# Fitting a helical minibinder to the strands of a DUF4783 protein

A surface made of β-strands asks a binder to bury hydrophobic side chains while satisfying the polar and charged groups right beside them. On this target, a DUF4783 domain-containing protein from Cytophagales, leucine, isoleucine, valine and tyrosine lie among serines, a histidine and an arginine. All structures and binding outcomes here are computed, and none has been measured.

Target sequence: MFKIKHLFYGLVLFFAASNAIAQNGAALNNIQEAIKIGSSRELAKYLSNNVEINFDNESAIYSQNQAEFVLKEFFMKYPPRDFQVSHQGSSSKGQLRYAIGKYICEDTSFVVLIRMKNIDGEYIVINLTFNKE

Starting binder, 63 residues: MITIEEALEAARQNDPKNIEIMFKFFEQHPDKMKEYFDEFVLELIDYNIPLLFEFYKEFKDRQ

Predicted starting complex, target first:
């Protein structure tokens, strides 16, 4: 068996070749991180310009800029201590994707539904729902 | 025996009792649970988001 350095370089090349497949899932990872740190600016980058946002059964459709503002207000009112996606899935053709996660605050928690649509090879968030537990 | 079509139709109706129909379908197909869970969530998202959260709560309680 040869030096470990050659095995490591082989792994790096494998990951580089796999990046196209991982990029289809990278949007959700970035969305999860944006929610986890409470950054409405980072989260807004992934939102449709007609995104539906539902806060405890109060729903409206927002432009991307309007969504950033209302999400900032939500994150200020309910600062996240943690957010973890627990379940995710997609339609059989991959056009629609969802994620369900738990949003943990100091005194309360929310179940968060994230619904995405594949538009020109990119997953764009079309619905966010925060349902208080 | 509940068919997939009957279970999906139950997901479209706004009746919390239909959650039990969906779980009875899962019991018939334990080796395909993840596949059918995704189908039910996607159906509920399209037709009945309030029922989705009730379904998900029951799913967690049964885990």
């Amino acid at each position: 068996m040869f030096k470990i350095k050659h095995l490591f370089y082989g792994l790096v090349l494998f990951f580089a070749a796999s990046n196209a497949i991982a990029q289809n899932g990278a949007a959700l990872n970035n969305i999860q991180e944006a929610i986890k740190i409470g950054s409405s600016r980072e989260l807004a980058k992934y939102l449709s310009n007609n995104v539906e946002i539902n806060f405890d059964n109060e729903s409206a459709i927002y432009s991307q800029n309007q969504a950033e503002f209302v999400l900032k207000e939500f994150f200020m009112k309910y600062p996240p201590r943690d957010f973890q996606v627990s379940h995710q899935g997609s339609s059989s053709k991959g056009q629609l994707r969802y994620a369900i996660g738990k949003y943990i605050c100091e005194d309360t928690s929310f179940v968060v539904l994230i619904r995405m649509k594949n538009i020109d090879g990119e997953y764009i968030v079309i619905n966010l729902t925060f349902n208080k537990e | 025996m509940i068919t997939i079509e009957e279970a999906l139709e139950a997901a479209r109706q706004n009746d919390p009792k239909n959650i039990e129909i969906m779980f009875k379908f899962f019991e018939q197909h334990p080796d395909k649970m993840k596949e059918y869970f995704d189908e039910f969530v996607l159906e509920l998202i399209d037709y009945n988001i309030p029922l989705l959260f009730e379904f998900y709560k029951e799913f967690k309680d049964r885990q």

The binder meets the target with helices 3 and 4. From helix 3, V41, L42 and I45 gather around target Y98, and D38 hydrogen-bonds to it. Binder K34 bonds to the backbone of target Q88, F37 rests against target H87, and D46 forms a salt bridge with target R115. From helix 4, L52, F53, Y56 and F59 cover a stretch that includes target H87, I100, V111 and L113. Binder Y56 also hydrogen-bonds to target S86 and H87, while K60 pairs with target E133.

Each design is made from, and compared with, the working design, meaning the best so far.

## F40V

With F40V, the binder is predicted to bind much more strongly. Neither side chain at this helix 3 position keeps contact with the target, but binder I49 now meets target L113. The effect is presumably indirect, with the smaller residue letting the helices settle differently.

F40V is carried forward. In this new working design, binder D38 also reaches target G89 and the S90 backbone, F37 only grazes target Y98, and F53 lies against target V111, T129 and N131.

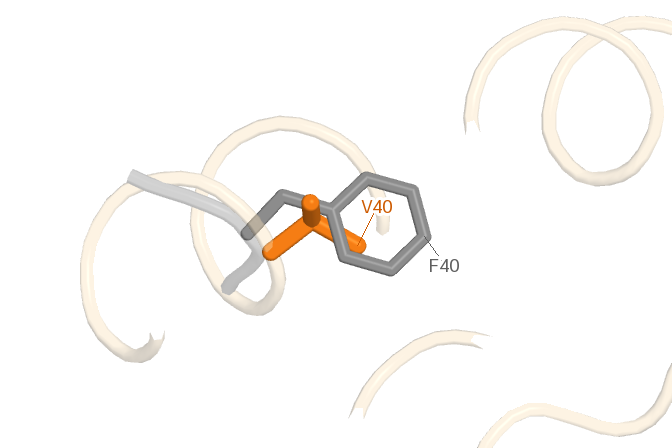
F40V, with the old binder laid onto the new pose, the old side chain gray and the new one orange; target residues, blue elsewhere, are too distant to be drawn. The close-ups each come from a single predicted structure, whose polar contacts are dashed; some don't hold up in repeat predictions, and the text doesn't count them.

## F23L + K34Q + F37L

Per the model, F23L + K34Q + F37L probably lowers affinity sharply. Binder Q34 loses the lysine's bond to the target Q88 backbone, L37 meets target H87, and position 23 in helix 2 stays out of contact. Target H87 meanwhile loses its hydrogen bond with binder Y56 and its packing with F59. Those losses may explain the drop, though no single change can be blamed.

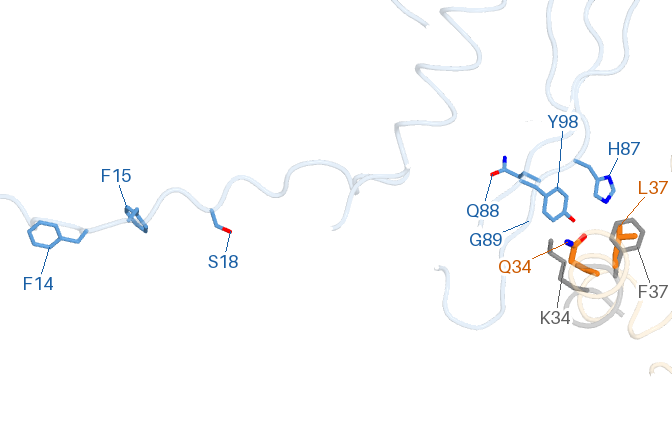
K34Q and F37L, with target residues including H87, Q88 and Y98.

## K34M + I45Y + F53I

Carrying K34M + I45Y + F53I, the binder is greatly impaired in predicted binding. Methionine cannot keep the bond to target Q88. Binder Y45 leaves target Y98, reaches target I114 and N127, and bonds to the L113 backbone, while binder I53 trades target V111 and T129 for L113. The pose shifts, so the new contacts may come at the expense of the original fit.

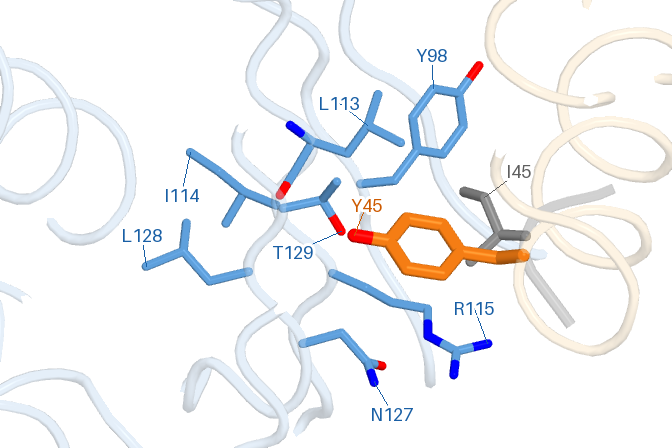
I45Y among target Y98, L113, I114, R115 and N127.

## M33K + F37L + L44I

M33K + F37L + L44I leaves an about equally good binder in the prediction. None of the new helix 3 residues holds a contact with the target, and the lost touch of binder F37 on target Y98 is marginal. Binder L42 gains target S90 and L52 gains target I100, without evident benefit. The working design keeps F40V alone.

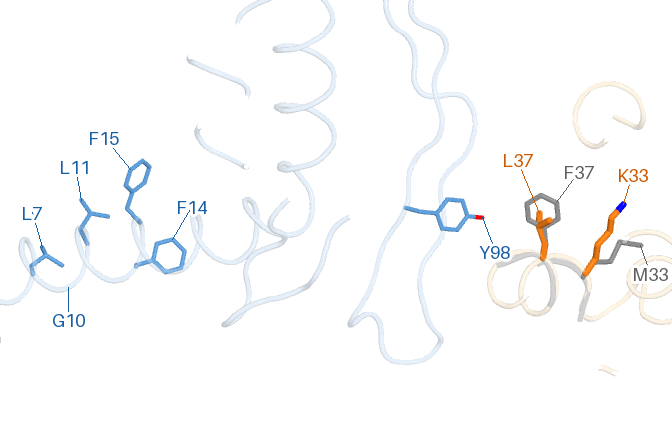
F37L and M33K, with target L7, G10, L11, F14, F15 and Y98.

## L44I

With L44I alone, the modelled interaction is far weaker than that of the working design. Position 44 stays off the target, yet binder D38 loses its packing with target G89 and Y98. It bonds to target H87, which loses its bond to binder Y56. A β-branched residue might disturb helix 3, but any such effect must depend on context, since the same change is tolerated alongside M33K + F37L.

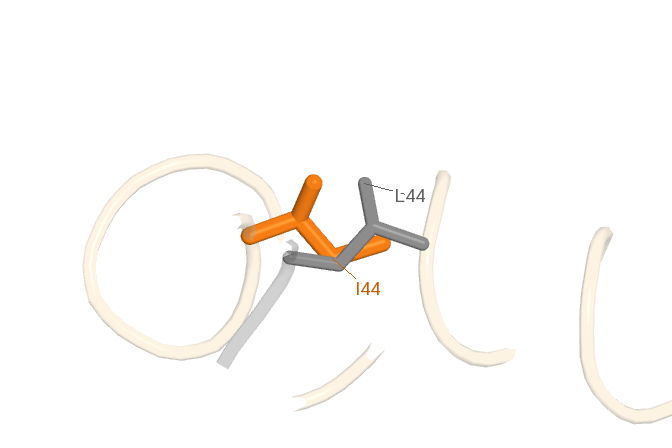
L44I, with the old binder laid onto the new pose and no target residue near enough to draw.

## M33K

Given M33K alone, the binder is expected to bind about as strongly as before. Neither methionine nor lysine engages the target, and the other contacts hold, which suggests that this position can take a charge. The change is not kept.

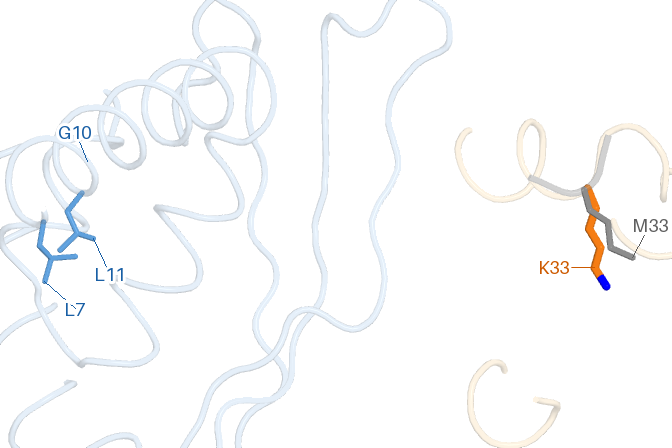
M33K with target L7, G10 and L11.

## K34W + F37Y + R62I

The model indicates that K34W + F37Y + R62I lowers affinity severely. It finds no reliable placement for the binder, so new contacts cannot be read. Tryptophan is unlikely to reproduce the flexible lysine's bond to target Q88, but its effect cannot be separated from those at binder positions 37 and 62, which have little or no contact beforehand.

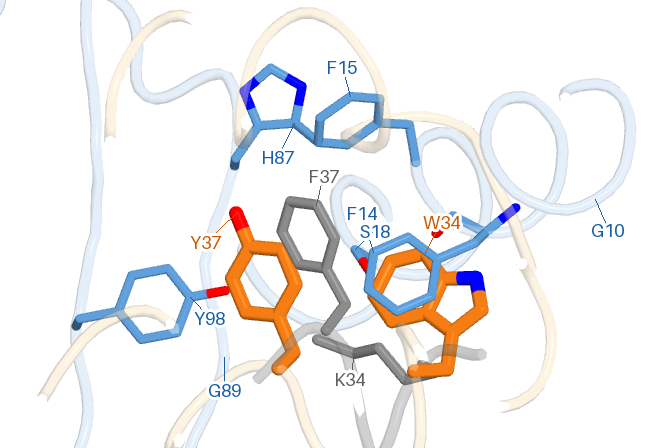
K34W and F37Y laid onto the earlier design's pose, near target F14, F15, H87 and Y98.

## L42Y

Carrying L42Y, the binder is heavily impaired in computed binding. Leucine rests against target S91 and Y98. Tyrosine extends to target S90, L96 and R97 as well and hydrogen-bonds to the backbone from L96 to Y98. However, packing is lost between binder D38 and target Y98, and between binder I49 and target L113. The larger ring may win its local contacts by unseating other residues.

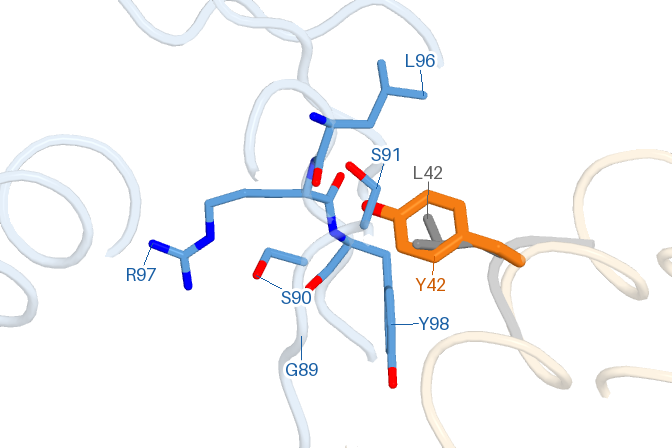
L42Y among target G89, S90, S91, L96, R97 and Y98.

## E27I + M33A + V41F

E27I + M33A + V41F leaves a much weaker predicted binder, with no dependable bound structure. Of these binder positions, only 41 contacts the target in the working design, at Y98. Phenylalanine could crowd that ring, although the other changes might also disturb the binder's fold.

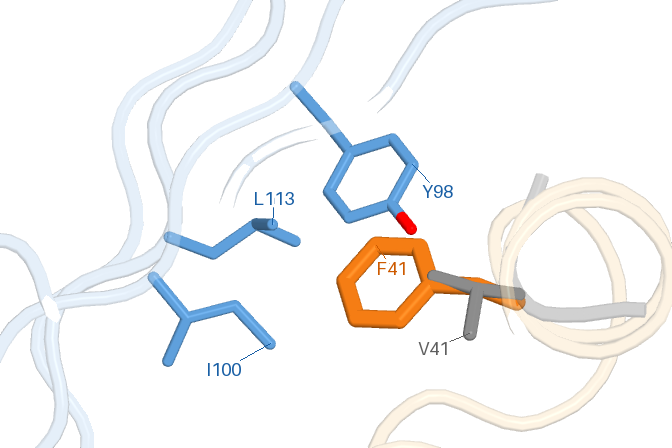
V41F with target Y98, I100 and L113.

## V41T

Carrying V41T, the binder forms a far weaker modelled interaction. Threonine is close to valine in shape and still meets target Y98, but it replaces a methyl with a hydroxyl that may be costly to bury. Binder I49 also leaves target L113, and Y56 loses its bond to target H87. Matching the size appears insufficient here without nonpolar character.

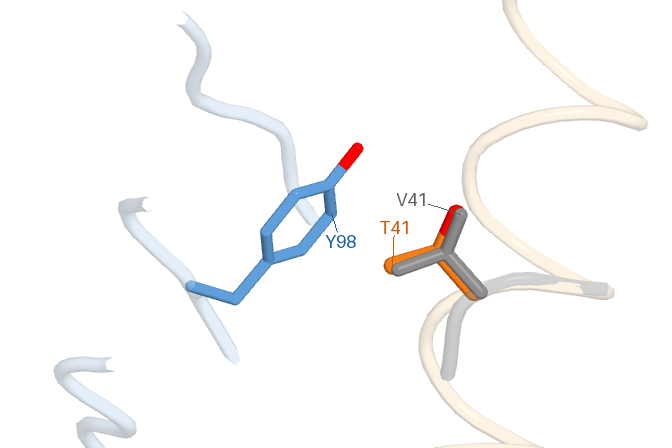
V41T beside target Y98.

## D38Q + F53W + R62E

After D38Q + F53W + R62E, the binder is predicted to bind much less strongly, and its placement becomes uncertain. The longer glutamine may miss the aspartate's bonds to target S90 and Y98, or tryptophan may overfill the phenylalanine's seat by target V111, T129 and N131. Neither is isolated from the charge reversal at binder position 62.

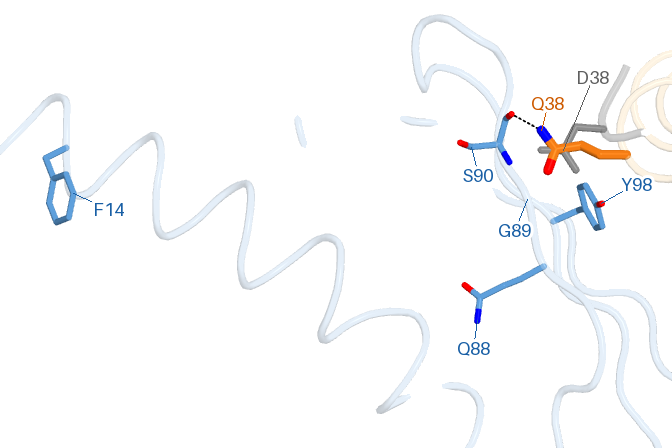
D38Q with target F14, Q88, G89, S90 and Y98.

## F53L

Per the model, F53L probably leaves affinity about the same. Leucine keeps target V111 and N131 but lets go of T129. Binder I45 loses target L113, while E39 bonds to the target S92 backbone and L42 gains target S90 and L96. An aromatic ring thus seems dispensable at position 53, though the working design retains it.

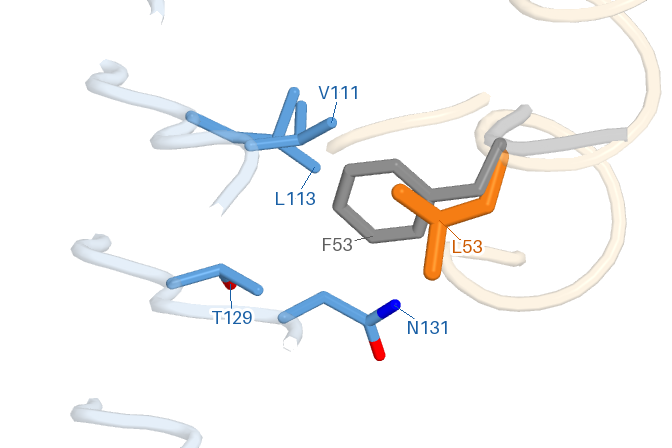
F53L with target V111, L113, T129 and N131.

## I45Q

Carrying I45Q, the binder is severely impaired in predicted binding. Isoleucine spans target Y98, L113 and R115, whereas the glutamine variant cannot be placed with confidence. An amide is probably a poor partner for the ring, the leucine and the aliphatic stem of the arginine.

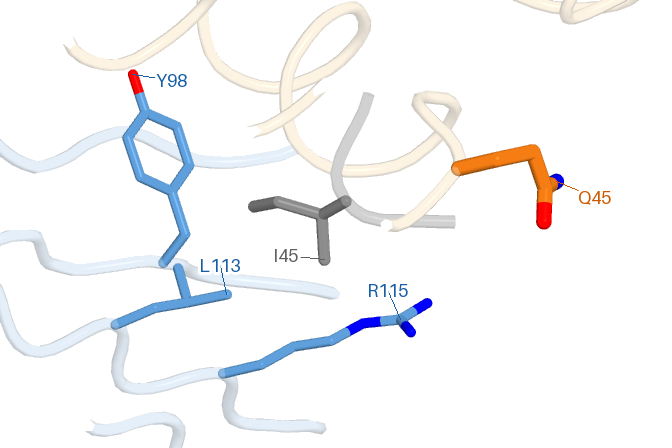
I45Q laid onto the earlier design's pose, with target Y98, L113 and R115.

## E27Y

E27Y leaves a much weaker binder in the model. This helix 2 position makes no lasting target contact with either residue. Even so, helix 3 loosens: K34 loses its bond to target Q88, D38 leaves target G89 and I45 leaves target Y98, although binder F53 gains target L113. The contacts do not show how the effect travels.

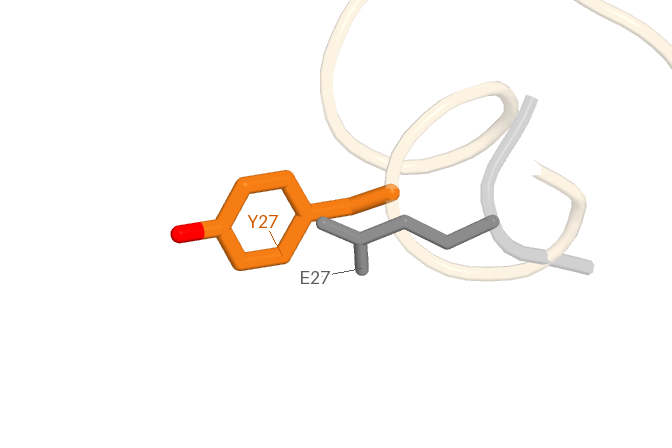
E27Y, with the old binder laid onto the new pose and no target residue within drawing range.

## M33L + V41F + F53N

With M33L + V41F + F53N, the computed interaction is far weaker, and no trustworthy complex emerges. Binder position 33 starts out of contact, but F41 adds bulk where valine meets target Y98, and N53 puts an amide where phenylalanine covers target V111. Both designs containing V41F fare badly, though neither isolates it.

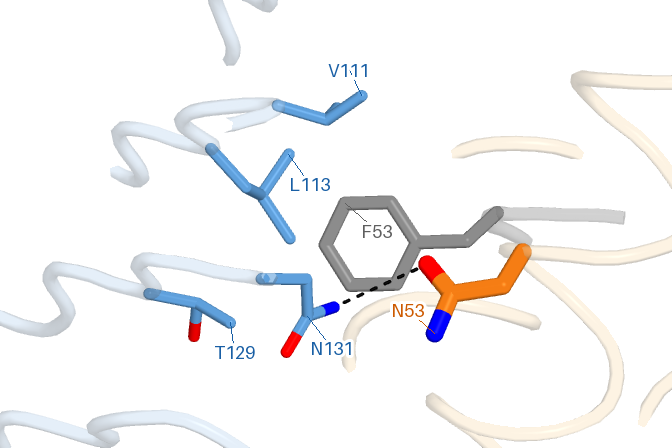
F53N with target V111, L113, T129 and N131.

## N18D + K34Q + F59Y

If the binder takes N18D + K34Q + F59Y, it is expected to bind less strongly. Binder Y59 keeps the ring contact with target H87, and position 18 in helix 2 remains off the interface. The visible loss is again the bond from K34 to the target Q88 backbone, a plausible but unproven cause. The working design still carries only F40V.

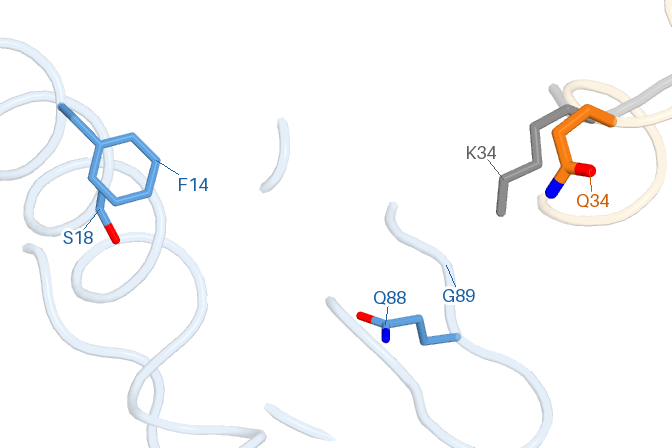
K34Q with target F14, S18, Q88 and G89.

## I49L + L52F + K60I

Per the model, I49L + L52F + K60I probably boosts affinity. All three lie in helix 4. Binder F52 covers target I100 as well as the leucine's partner, L113. Binder L49 only skims target N54, L113 and T129, and I60 gives up the salt bridge to target E133 for a faint touch on H87. Broader hydrophobic coverage by F52 may outweigh these losses, but the gain belongs to the set, and all three changes are kept.

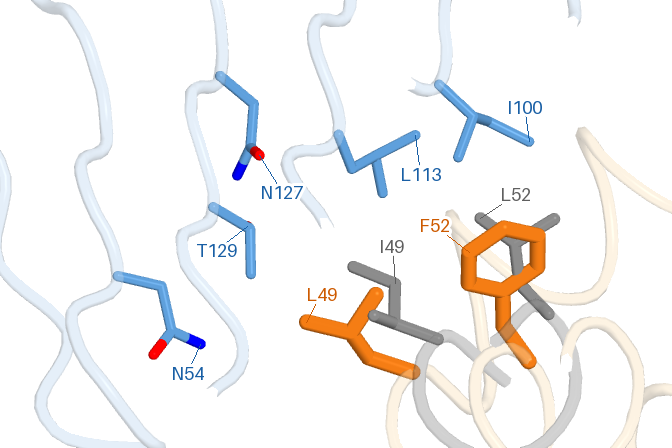
L52F and I49L with target N54, I100, L113, N127 and T129.

## F40V + I49L + L52F + K60I

The best design overall carries these four changes. It is predicted to bind far better than the starting binder, with a confidently modelled interface.

Final sequence: MITIEEALEAARQNDPKNIEIMFKFFEQHPDKMKEYFDEVVLELIDYNLPLFFEFYKEFIDRQ

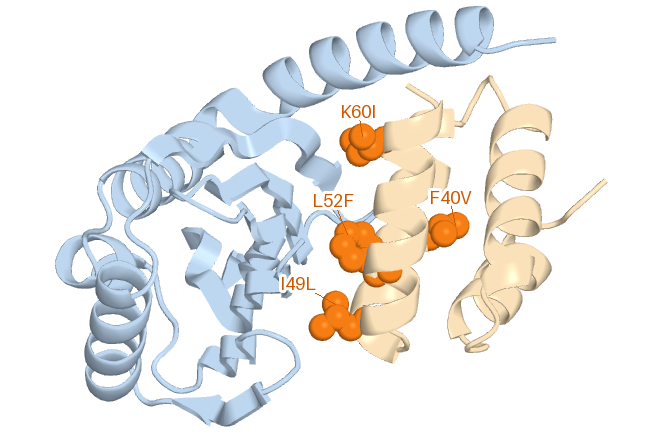
The whole final complex, with the target pale blue, the binder pale orange and the side chains changed from the start as orange spheres.

## What this target wants from a binder

The predictions favor compact, nonpolar side chains on helix 3 around target Y98: V41, L42 and I45. Polar replacements (V41T, I45Q) and added bulk (L42Y) each fare far worse. On helix 4 they favor broad hydrophobic coverage, with F52 over target I100 and L113, phenylalanine or leucine at 53 over target V111, and Y56 and F59 against target H87.

The favored polar contacts join binder K34 to the target Q88 backbone, D38 to target S90 and Y98, D46 to target R115, and Y56 to target S86 and H87. The evidence here is less direct, since K34 and D38 change only in combinations, and D46 and Y56 never change. The salt bridge from binder K60 can be spared, at least alongside I49L + L52F.

Binder positions outside the interface matter too. The predictions strongly favor valine over phenylalanine at 40, tolerate lysine at 33, and disfavor E27Y or L44I alone. They also argue against chasing extra contacts at one position when the surrounding fit suffers.